# An antibody Fv against a Sulfitobacter AsnC family regulator

A glutamate in a short loop between a helix and a strand marks this site on the target, an AsnC family transcriptional regulator from Sulfitobacter. Every structure and binding outcome here comes from prediction, and none from measurement.

Target sequence: MSTCVFIQIRCRPGTTYKVAEAITLREIHSELYSTSGDFDLMMKAYIPSDKDVGVYINDNLLDIEGIERSLTTMTFKVF

Starting Fv: VH: QVQLVESGAEVKKPGSSVKVSCKASGGNFLKYAISWVRQAPGRGLEWMGRFGPRRSTANYAQNFPGRVTITADKSTSTVYMELRSLTSDDTAVYYCARISNSLSLDVWGQGTMVTVSS VL: AIRMTQSPSTLSASVGDRVTITCRASQTIGSSLAWYQQKPGKAPKLLIYDASKLHSGVPSRFSGSGSGTEFTLTISSLQPDDFATYYCQQYYLFTPSTFGQGTRLEIK

Co-folded model of the target and the binder:
């Protein structure tokens, strides 16, 4: 069982694809896209239901070199 | 505090296979991908492939076509590299190394000597 | 595959010398380059990552520079402990990683 979240990631200039590769190697993403606007990456992820969402993201994503900030959107129901 | 400990030295005959283990301790096993790198005696380092333990995803160097399989046992935090159809050119020290948060190889196993001889 | 070429192959120097080792990539790799030190019978140790960033615990006499296709490792004042072979490694975006052939540093 898992919780679906969407995570927007802002990267230091010039590091976006390096951050994307690091995410890919950690295998924490279901989908990962580069995006325009205030954020550089959009990630869909499934968080294990036995884990605190905030702690999981902090421990598995946010120490990647190049990440400046992130915004997590929780989901409730899929249609 | 993260350590990678590899299995002991092996002597193999041509045509056989070898399976080297790499046990991780002191860290989050599922978080970090592992690269395998070998070094023939007196030679440089050669990248063989990498493995992501969370989903068991492997990527291999093209110079080992069909000969390398990397797997893991999550319950023991151990990654395995199997090299098949051995020749004397495969005599080398085999290292596992962790891919860091900057994508460099920051933690290395001690190396496993594999000798292929008749 | 991206070819990495180091020079020189062997370098002899005295304690206290400033030494420079170079690494060239066959195509641009941005700053996706690491330097490793390896002593006989030991695993490599990470020195420099992202071309110029010093890995934790590495003495400040080591520094790295460059981007694109040309990179240097510099030891500002050579110590006896620096006798080793040095390797560069590229890890450019989604490419198979490759290493330079190595530079053996001999202390006079």
């Amino acid at each position: 069982m898992s919780t679906c979240v969407f995570i927007q990631i802002r990267c230091r200039p010039g590091t976006t694809y390096k951050v994307a590769e690091a995410i890919t190697l950690r295998e924490i993403h279901s989908e990962l896209y580069s995006t325009s606007g205030d954020f550089d990456l959009m990630m869909k992820a499934y968080i294990p239901s036995d884990k605190d969402v905030g702690v999981y993201i902090n421990d598995n994503l946010l120490d990647i070199e190049g990440i400046e900030r992130s915004l997590t959107t929780m989901t409730f129901k899929v249609f | 505090q993260v350590q990678l400990v590899e299995s002991g030295a092996e002597v193999k005959k041509p045509g056989s296979s070898v399976k080297v283990s790499c046990k991780a301790s002191g860290g989050n096993f599922l978080k970090y991908a592992i690269s395998w790198v070998r070094q023939a005696p007196g030679r440089g380092l050669e990248w063989m492939g990498r493995f992501g333990p969370r989903r068991s995803t492997a990527n291999y160097a093209q110079n080992f076509p069909g000969r390398v399989t990397i797997t893991a046992d999550k319950s023991t935090s151990t990654v395995y590299m199997e090299l098949r159809s051995l020749t004397s050119d495969d005599t080398a020290v085999y290292y596992c190394a962790r891919i860091s948060n900057s994508l460099s190889l920051d933690v290395w196993g001690q190396g496993t000597m594999v000798t292929v001889s008749s | 595959a991206i070819r990495m070429t180091q020079s020189p192959s062997t370098l002899s120097a005295s304690v206290g010398d400033r030494v420079t080792i170079t690494c060239r990539a066959s195509q641009t790799i941005g700053s996706s380059l690491a330097w490793y030190q390896q002593k006989p019978g030991k695993a490599p140790k990470l020195l420099i990552y992202d071309a110029s960033k010093l890995h934790s615990g590495v003495p400040s006499r080591f520094s790295g520079s460059g981007s694109g296709t040309e990179f240097t490792l510099t030891i500002s004042s050579l110590q006896p402990d620096d006798f080793a072979t040095y390797y560069c490694q590229q890890y450019y975006l989604f490419t198979p990683s490759t290493f330079g052939q190595g530079t053996r540093l001999e202390i006079k």

Numbering is sequential along each chain. Binder residues carry VH or VL, and all others belong to the target. The glutamate is Glu27, and the site also spans the helix from Tyr17 to Arg26 and a stretch from Tyr56 to Glu65. Each trial is compared with the working design, the best so far.

## VL F94W

What does a larger aromatic ring do in CDR-L3?

Result: Computed binding goes up, and the substitution is kept. VL Phe94 rests against Glu21 and hydrogen-bonds to it through its own backbone. Tryptophan preserves this and also reaches Ala20, so it probably helps by covering more of the helix.

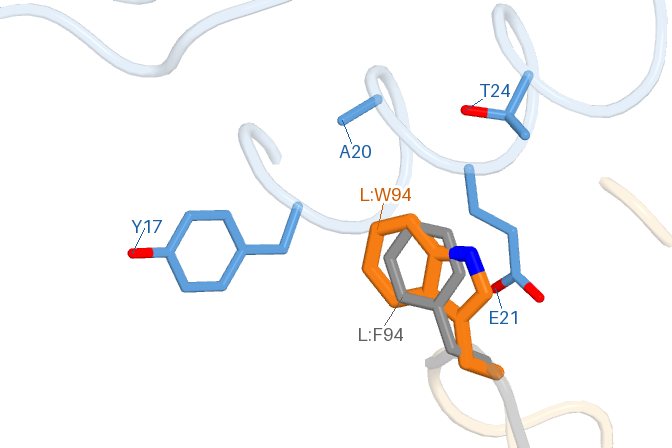
VL F94W beside Tyr17, Ala20, Glu21 and Thr24, with the old side chain gray, the new one orange and target residues blue. The close-ups each come from a single predicted structure, whose polar contacts are dashed; the discussion ignores those that don't recur across predictions.

## VH G52R

What happens when a CDR-H2 glycine becomes arginine?

Result: The design ranks better, and arginine is carried forward. Glycine only grazes Leu25 and Glu27, whereas arginine lies against both and hydrogen-bonds to the Thr24 backbone. Filling this space with a positive side chain near Glu27 seems to outweigh losing the VH Arg50 salt bridge to Glu21 and a backbone hydrogen bond from VH Arg54 to Glu27.

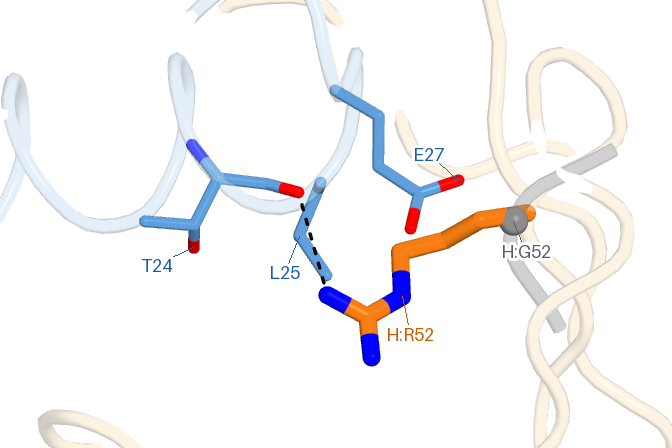
VH G52R with Thr24, Leu25 and Glu27.

## VH R52W

How does tryptophan fare at the same position?

Result: It scores far below the working design, which keeps arginine. The model cannot place this variant with confidence, so no new contacts can be read. A rigid double ring may be too bulky beside Leu25 and Glu27.

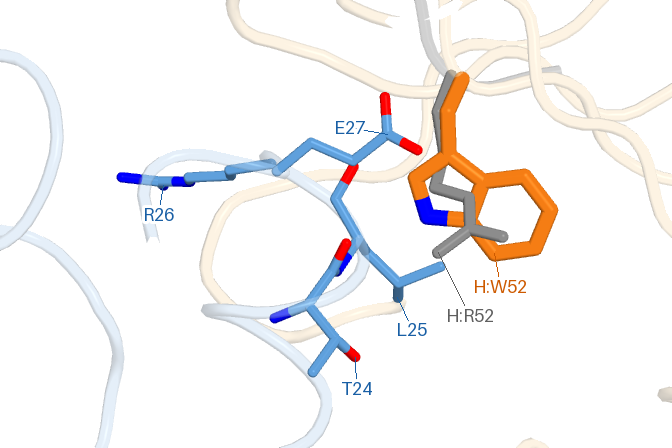
VH R52W with Thr24, Leu25, Arg26 and Glu27.

## VH N101D

What does a negative charge do at this CDR-H3 position?

Result: The ranking is about the same, and asparagine stays. Its hydrogen bonds to the backbones of Asp63 and Glu65 give way to a salt bridge with Arg26 and contact with Ala22. Other contacts shift too, and gains and losses appear to cancel.

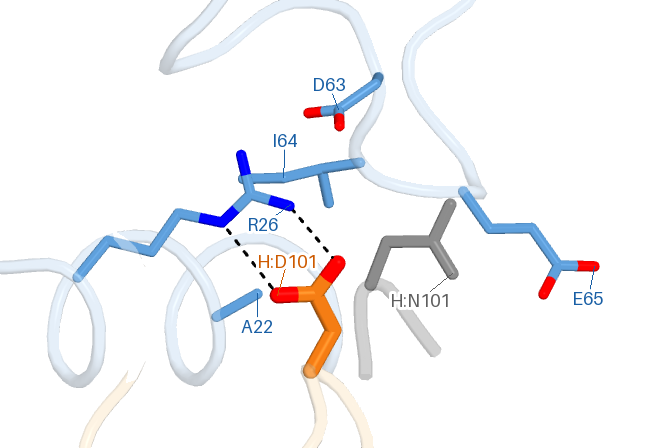
VH N101D with Ala22, Arg26, Asp63, Ile64 and Glu65.

## VH R52H

What if histidine replaces the CDR-H2 arginine?

Result: The variant is much less likely to bind, by the model, and is dropped. Histidine still meets Leu25 and Glu27, but bonds to the backbone of Leu25 instead of Thr24, and VH Ile99 loses contact with Leu25. The short, mostly neutral ring probably lacks arginine's reach and charge.

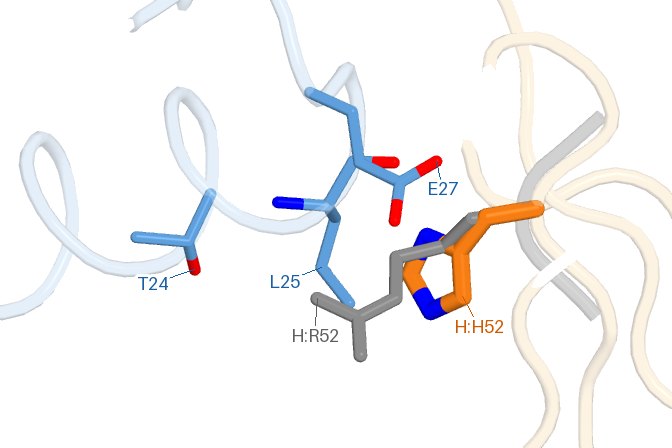
VH R52H with Thr24, Leu25 and Glu27.

## VH I99V

What comes of trimming a carbon from this CDR-H3 side chain?

Result: Computed binding holds about level, and isoleucine stays. It sits against Leu25, which valine only brushes. Close packing from this position seems to contribute little by itself.

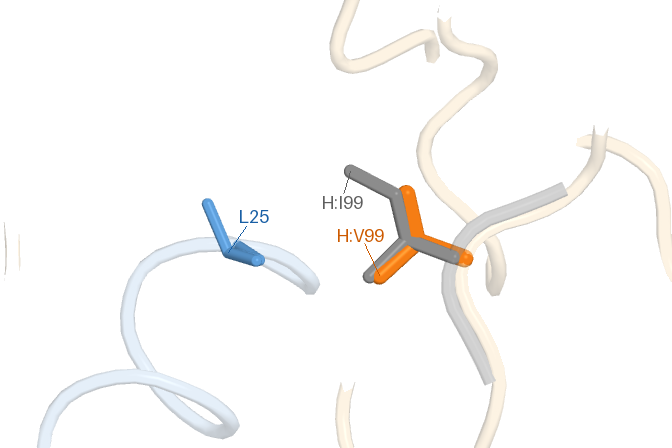
VH I99V with Leu25.

## VH Y32V

What happens when valine replaces a CDR-H1 tyrosine?

Result: The design ranks worse, so tyrosine remains. Its ring only skims Arg26 and Asp63, and valine makes no lasting target contact. Amid other shifts, VH Asn101 loses its backbone bonds with Asp63 and Glu65, suggesting that the ring helps position CDR-H3.

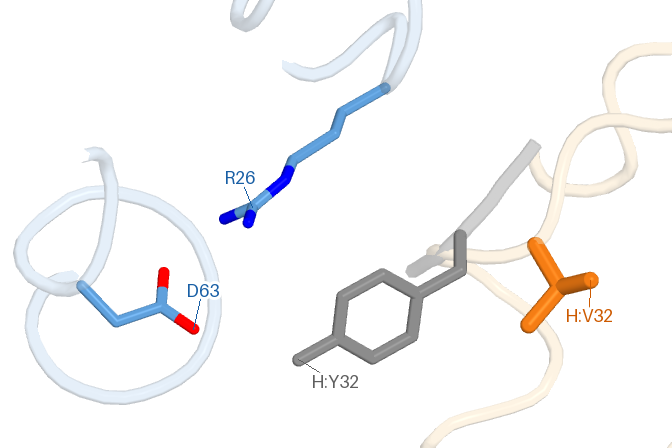
VH Y32V with Arg26 and Asp63.

## VH R52Y

How does tyrosine compare with arginine at VH position 52?

Result: Computed binding goes down sharply, and arginine stays. Tyrosine lies against Leu25 and Glu27 but lacks the Thr24 hydrogen bond, and VH Ile99 comes away from Leu25. Together with tryptophan and histidine, this suggests that rings fit poorly here.

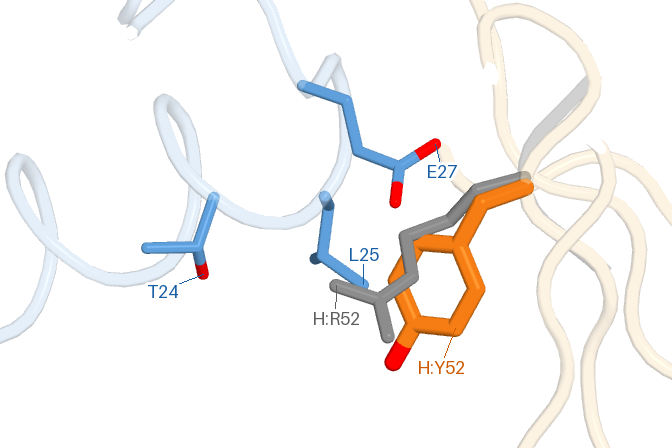
VH R52Y with Thr24, Leu25 and Glu27.

## VL Y49F

What does removing a framework hydroxyl do?

Result: The variant scores about level with the working design and is not adopted. Tyrosine only just reaches Glu65, and phenylalanine has no stable target contact. In this design, the hydroxyl apparently adds little.

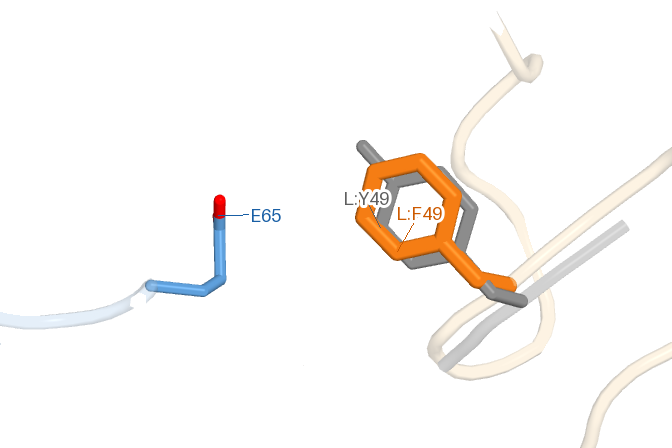
VL Y49F with Glu65.

## VH R54Y

What if another CDR-H2 arginine becomes tyrosine?

Result: The design ranks far worse, and arginine is retained. VH Arg54 lies along Glu27 and Ile28 and hydrogen-bonds to Tyr56, Asn60 and the Arg26 backbone. Tyrosine keeps only the Glu27 contact and the Tyr56 bond. A hydroxyl probably cannot replace a guanidinium group, which donates hydrogen bonds in several directions.

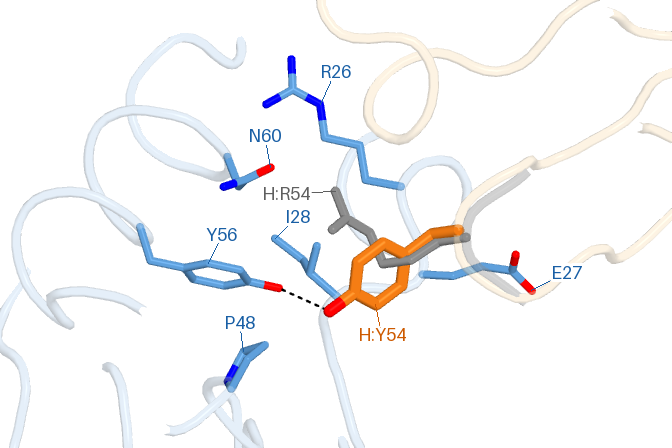
VH R54Y with Arg26, Glu27, Ile28, Pro48, Tyr56 and Asn60.

## VH T57R

What does another positive charge beside Glu27 do?

Result: Computed binding is essentially unchanged, and threonine stays. Its hydrogen bond to Glu27 becomes a salt bridge with added packing. With other CDR-H2 arginines already around this glutamate, another may offer little.

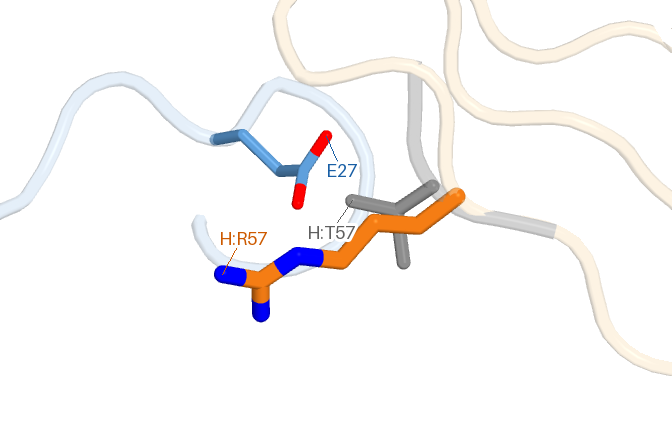
VH T57R with Glu27.

## VH K31R

How does exchanging one positive residue for another play out in CDR-H1?

Result: The variant scores far below the working design and is set aside. Like lysine, arginine lies against the positive Arg26, bonds to the Asp59 backbone and forms a salt bridge with Asp63. It even adds packing on Asp59, while elsewhere VH Tyr32 bonds to Asp63 and VH Ile99 leaves Leu25. These contacts do not explain so large a drop.

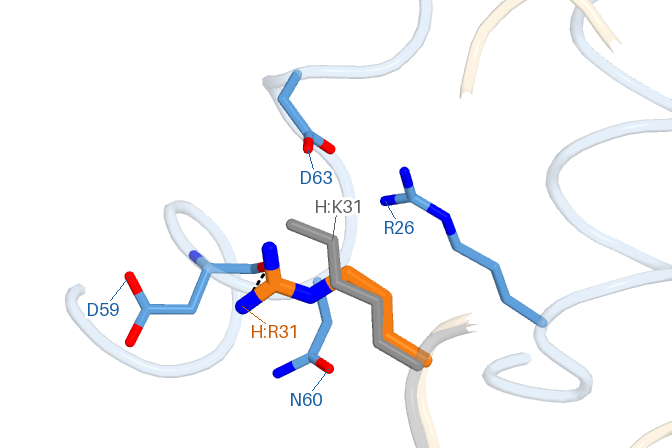
VH K31R with Arg26, Asp59, Asn60 and Asp63.

## VH K31Q

And what about neutral glutamine there?

Result: Computed binding goes down steeply, so lysine stays. Glutamine removes the like charge beside Arg26, but loses the Asp59 bond and reduces the Asp63 salt bridge to a hydrogen bond. CDR-H3 contacts with Leu25 and Glu65 also slip. Since arginine fares badly too, lysine's shape probably matters as well as its charge.

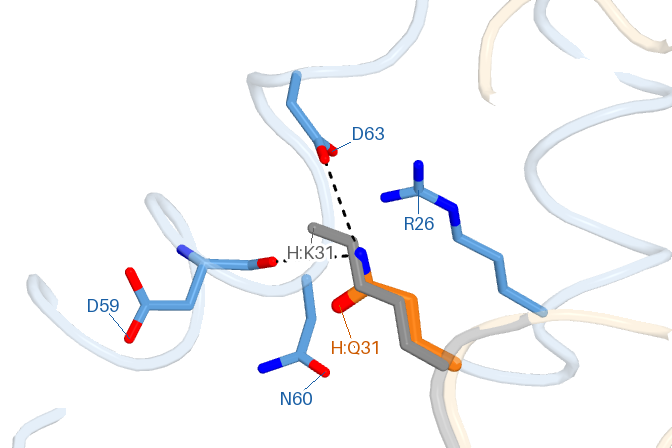
VH K31Q with Arg26, Asp59, Asn60 and Asp63.

## VH L103P

What does proline do in CDR-H3?

Result: The ranking barely moves, and leucine remains. Leucine covers Glu21 and Ala22, while proline covers Glu21 and Leu25. CDR-H3 loses contacts with Glu65, but new hydrogen bonds elsewhere, to Lys18, Asn60 and Glu65, may compensate.

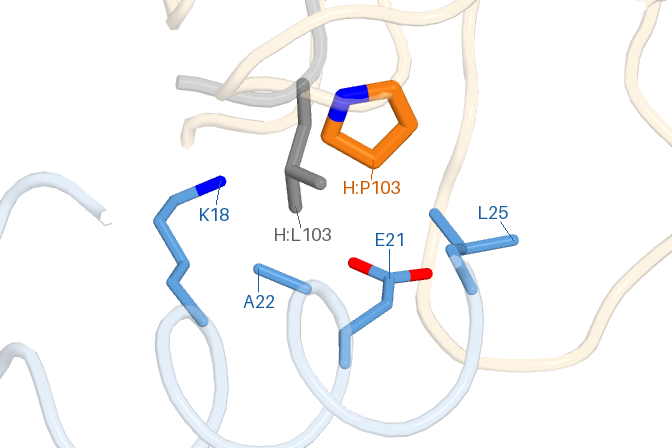
VH L103P with Lys18, Glu21, Ala22 and Leu25.

## VH R52E

What happens when the charge at VH position 52 is reversed?

Result: The variant is less likely to bind, by the model, and arginine stays. Glutamate still rests against Leu25 and Glu27, but loses the Thr24 bond and brings a negative charge close to Glu27. It costs less than the rings do, suggesting that a flexible shape matters alongside charge.

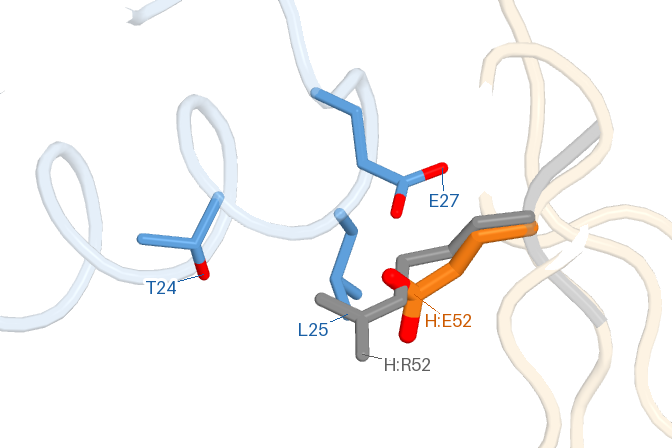
VH R52E with Thr24, Leu25 and Glu27.

## VH S102N

What does an amide do in place of this CDR-H3 serine?

Result: The variant scores above the working design and replaces it. Both side chains lie against Glu65, so the benefit may be indirect. VL Ser31 gains a hydrogen bond to Lys18, VL Tyr49 gains one to Glu65, and VL Asp50 no longer sits close to the like charge of Glu65.

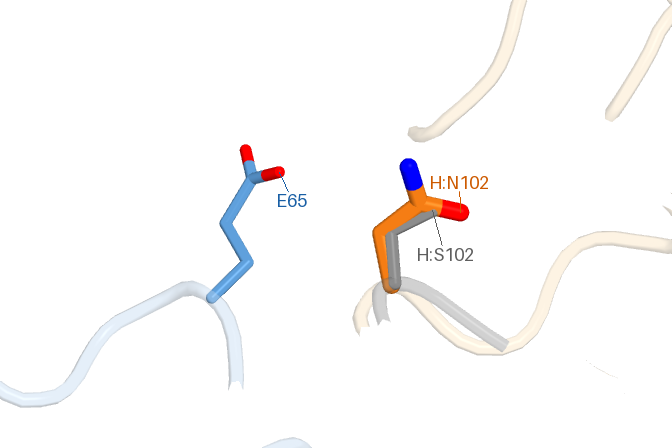
VH S102N with Glu65.

## VH N101I

How does a hydrophobic side chain fare one position earlier?

Result: Computed binding goes down, and asparagine is kept. Isoleucine loses the backbone bonds with Asp63 and Glu65 and makes only glancing contacts. VH Asn102 also leaves Glu65, and VL Asp50 is again near that charge. Unlike aspartate, isoleucine offers no replacement polar interaction, which may explain the difference.

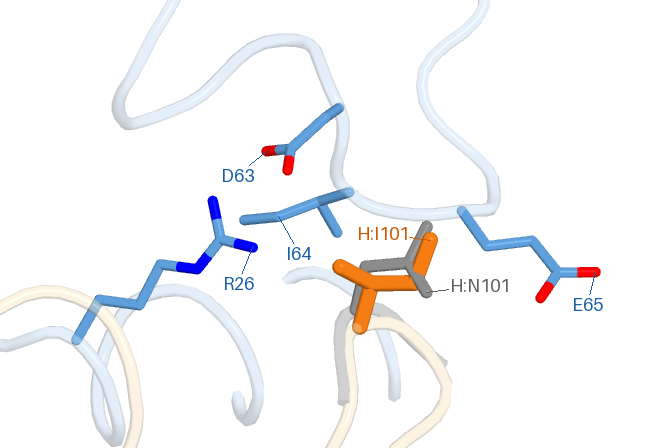
VH N101I with Arg26, Asp63, Ile64 and Glu65.

## The overall best design

The best design combines VL F94W, VH G52R and VH S102N. It ranks far better than the start, and its predicted interface is confident.

Final Fv: VH: QVQLVESGAEVKKPGSSVKVSCKASGGNFLKYAISWVRQAPGRGLEWMGRFRPRRSTANYAQNFPGRVTITADKSTSTVYMELRSLTSDDTAVYYCARISNNLSLDVWGQGTMVTVSS VL: AIRMTQSPSTLSASVGDRVTITCRASQTIGSSLAWYQQKPGKAPKLLIYDASKLHSGVPSRFSGSGSGTEFTLTISSLQPDDFATYYCQQYYLWTPSTFGQGTRLEIK

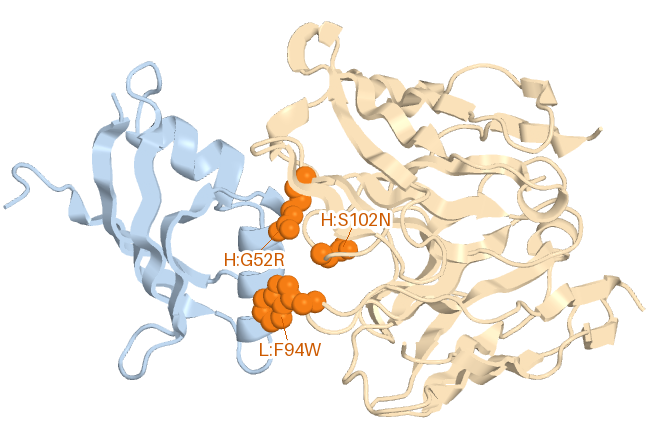
The final complex, with the target pale blue, the binder pale orange and side chains that differ from the start as orange spheres.

## What the target wants from a binder

Around Leu25 and Glu27, the predictions favor long, flexible, positive side chains: VH Arg52 reaching the Thr24 backbone, and VH Arg54 linking the Arg26 backbone with Tyr56 and Asn60. Near Asp59 and Asp63 they favor VH Lys31, with the VH Tyr32 ring beside it.

Along the loop from Asp63 to Glu65, they favor small polar residues: asparagine or aspartate at VH 101 and asparagine at VH 102. The helix face at Ala20 and Glu21 suits the broad ring of VL Trp94. The substitutions tried at VH 57, 99 and 103 and VL 49 make little difference.

The predictions argue against rings or glutamate at VH 52, tyrosine at VH 54, arginine or glutamine at VH 31, valine at VH 32 and isoleucine at VH 101.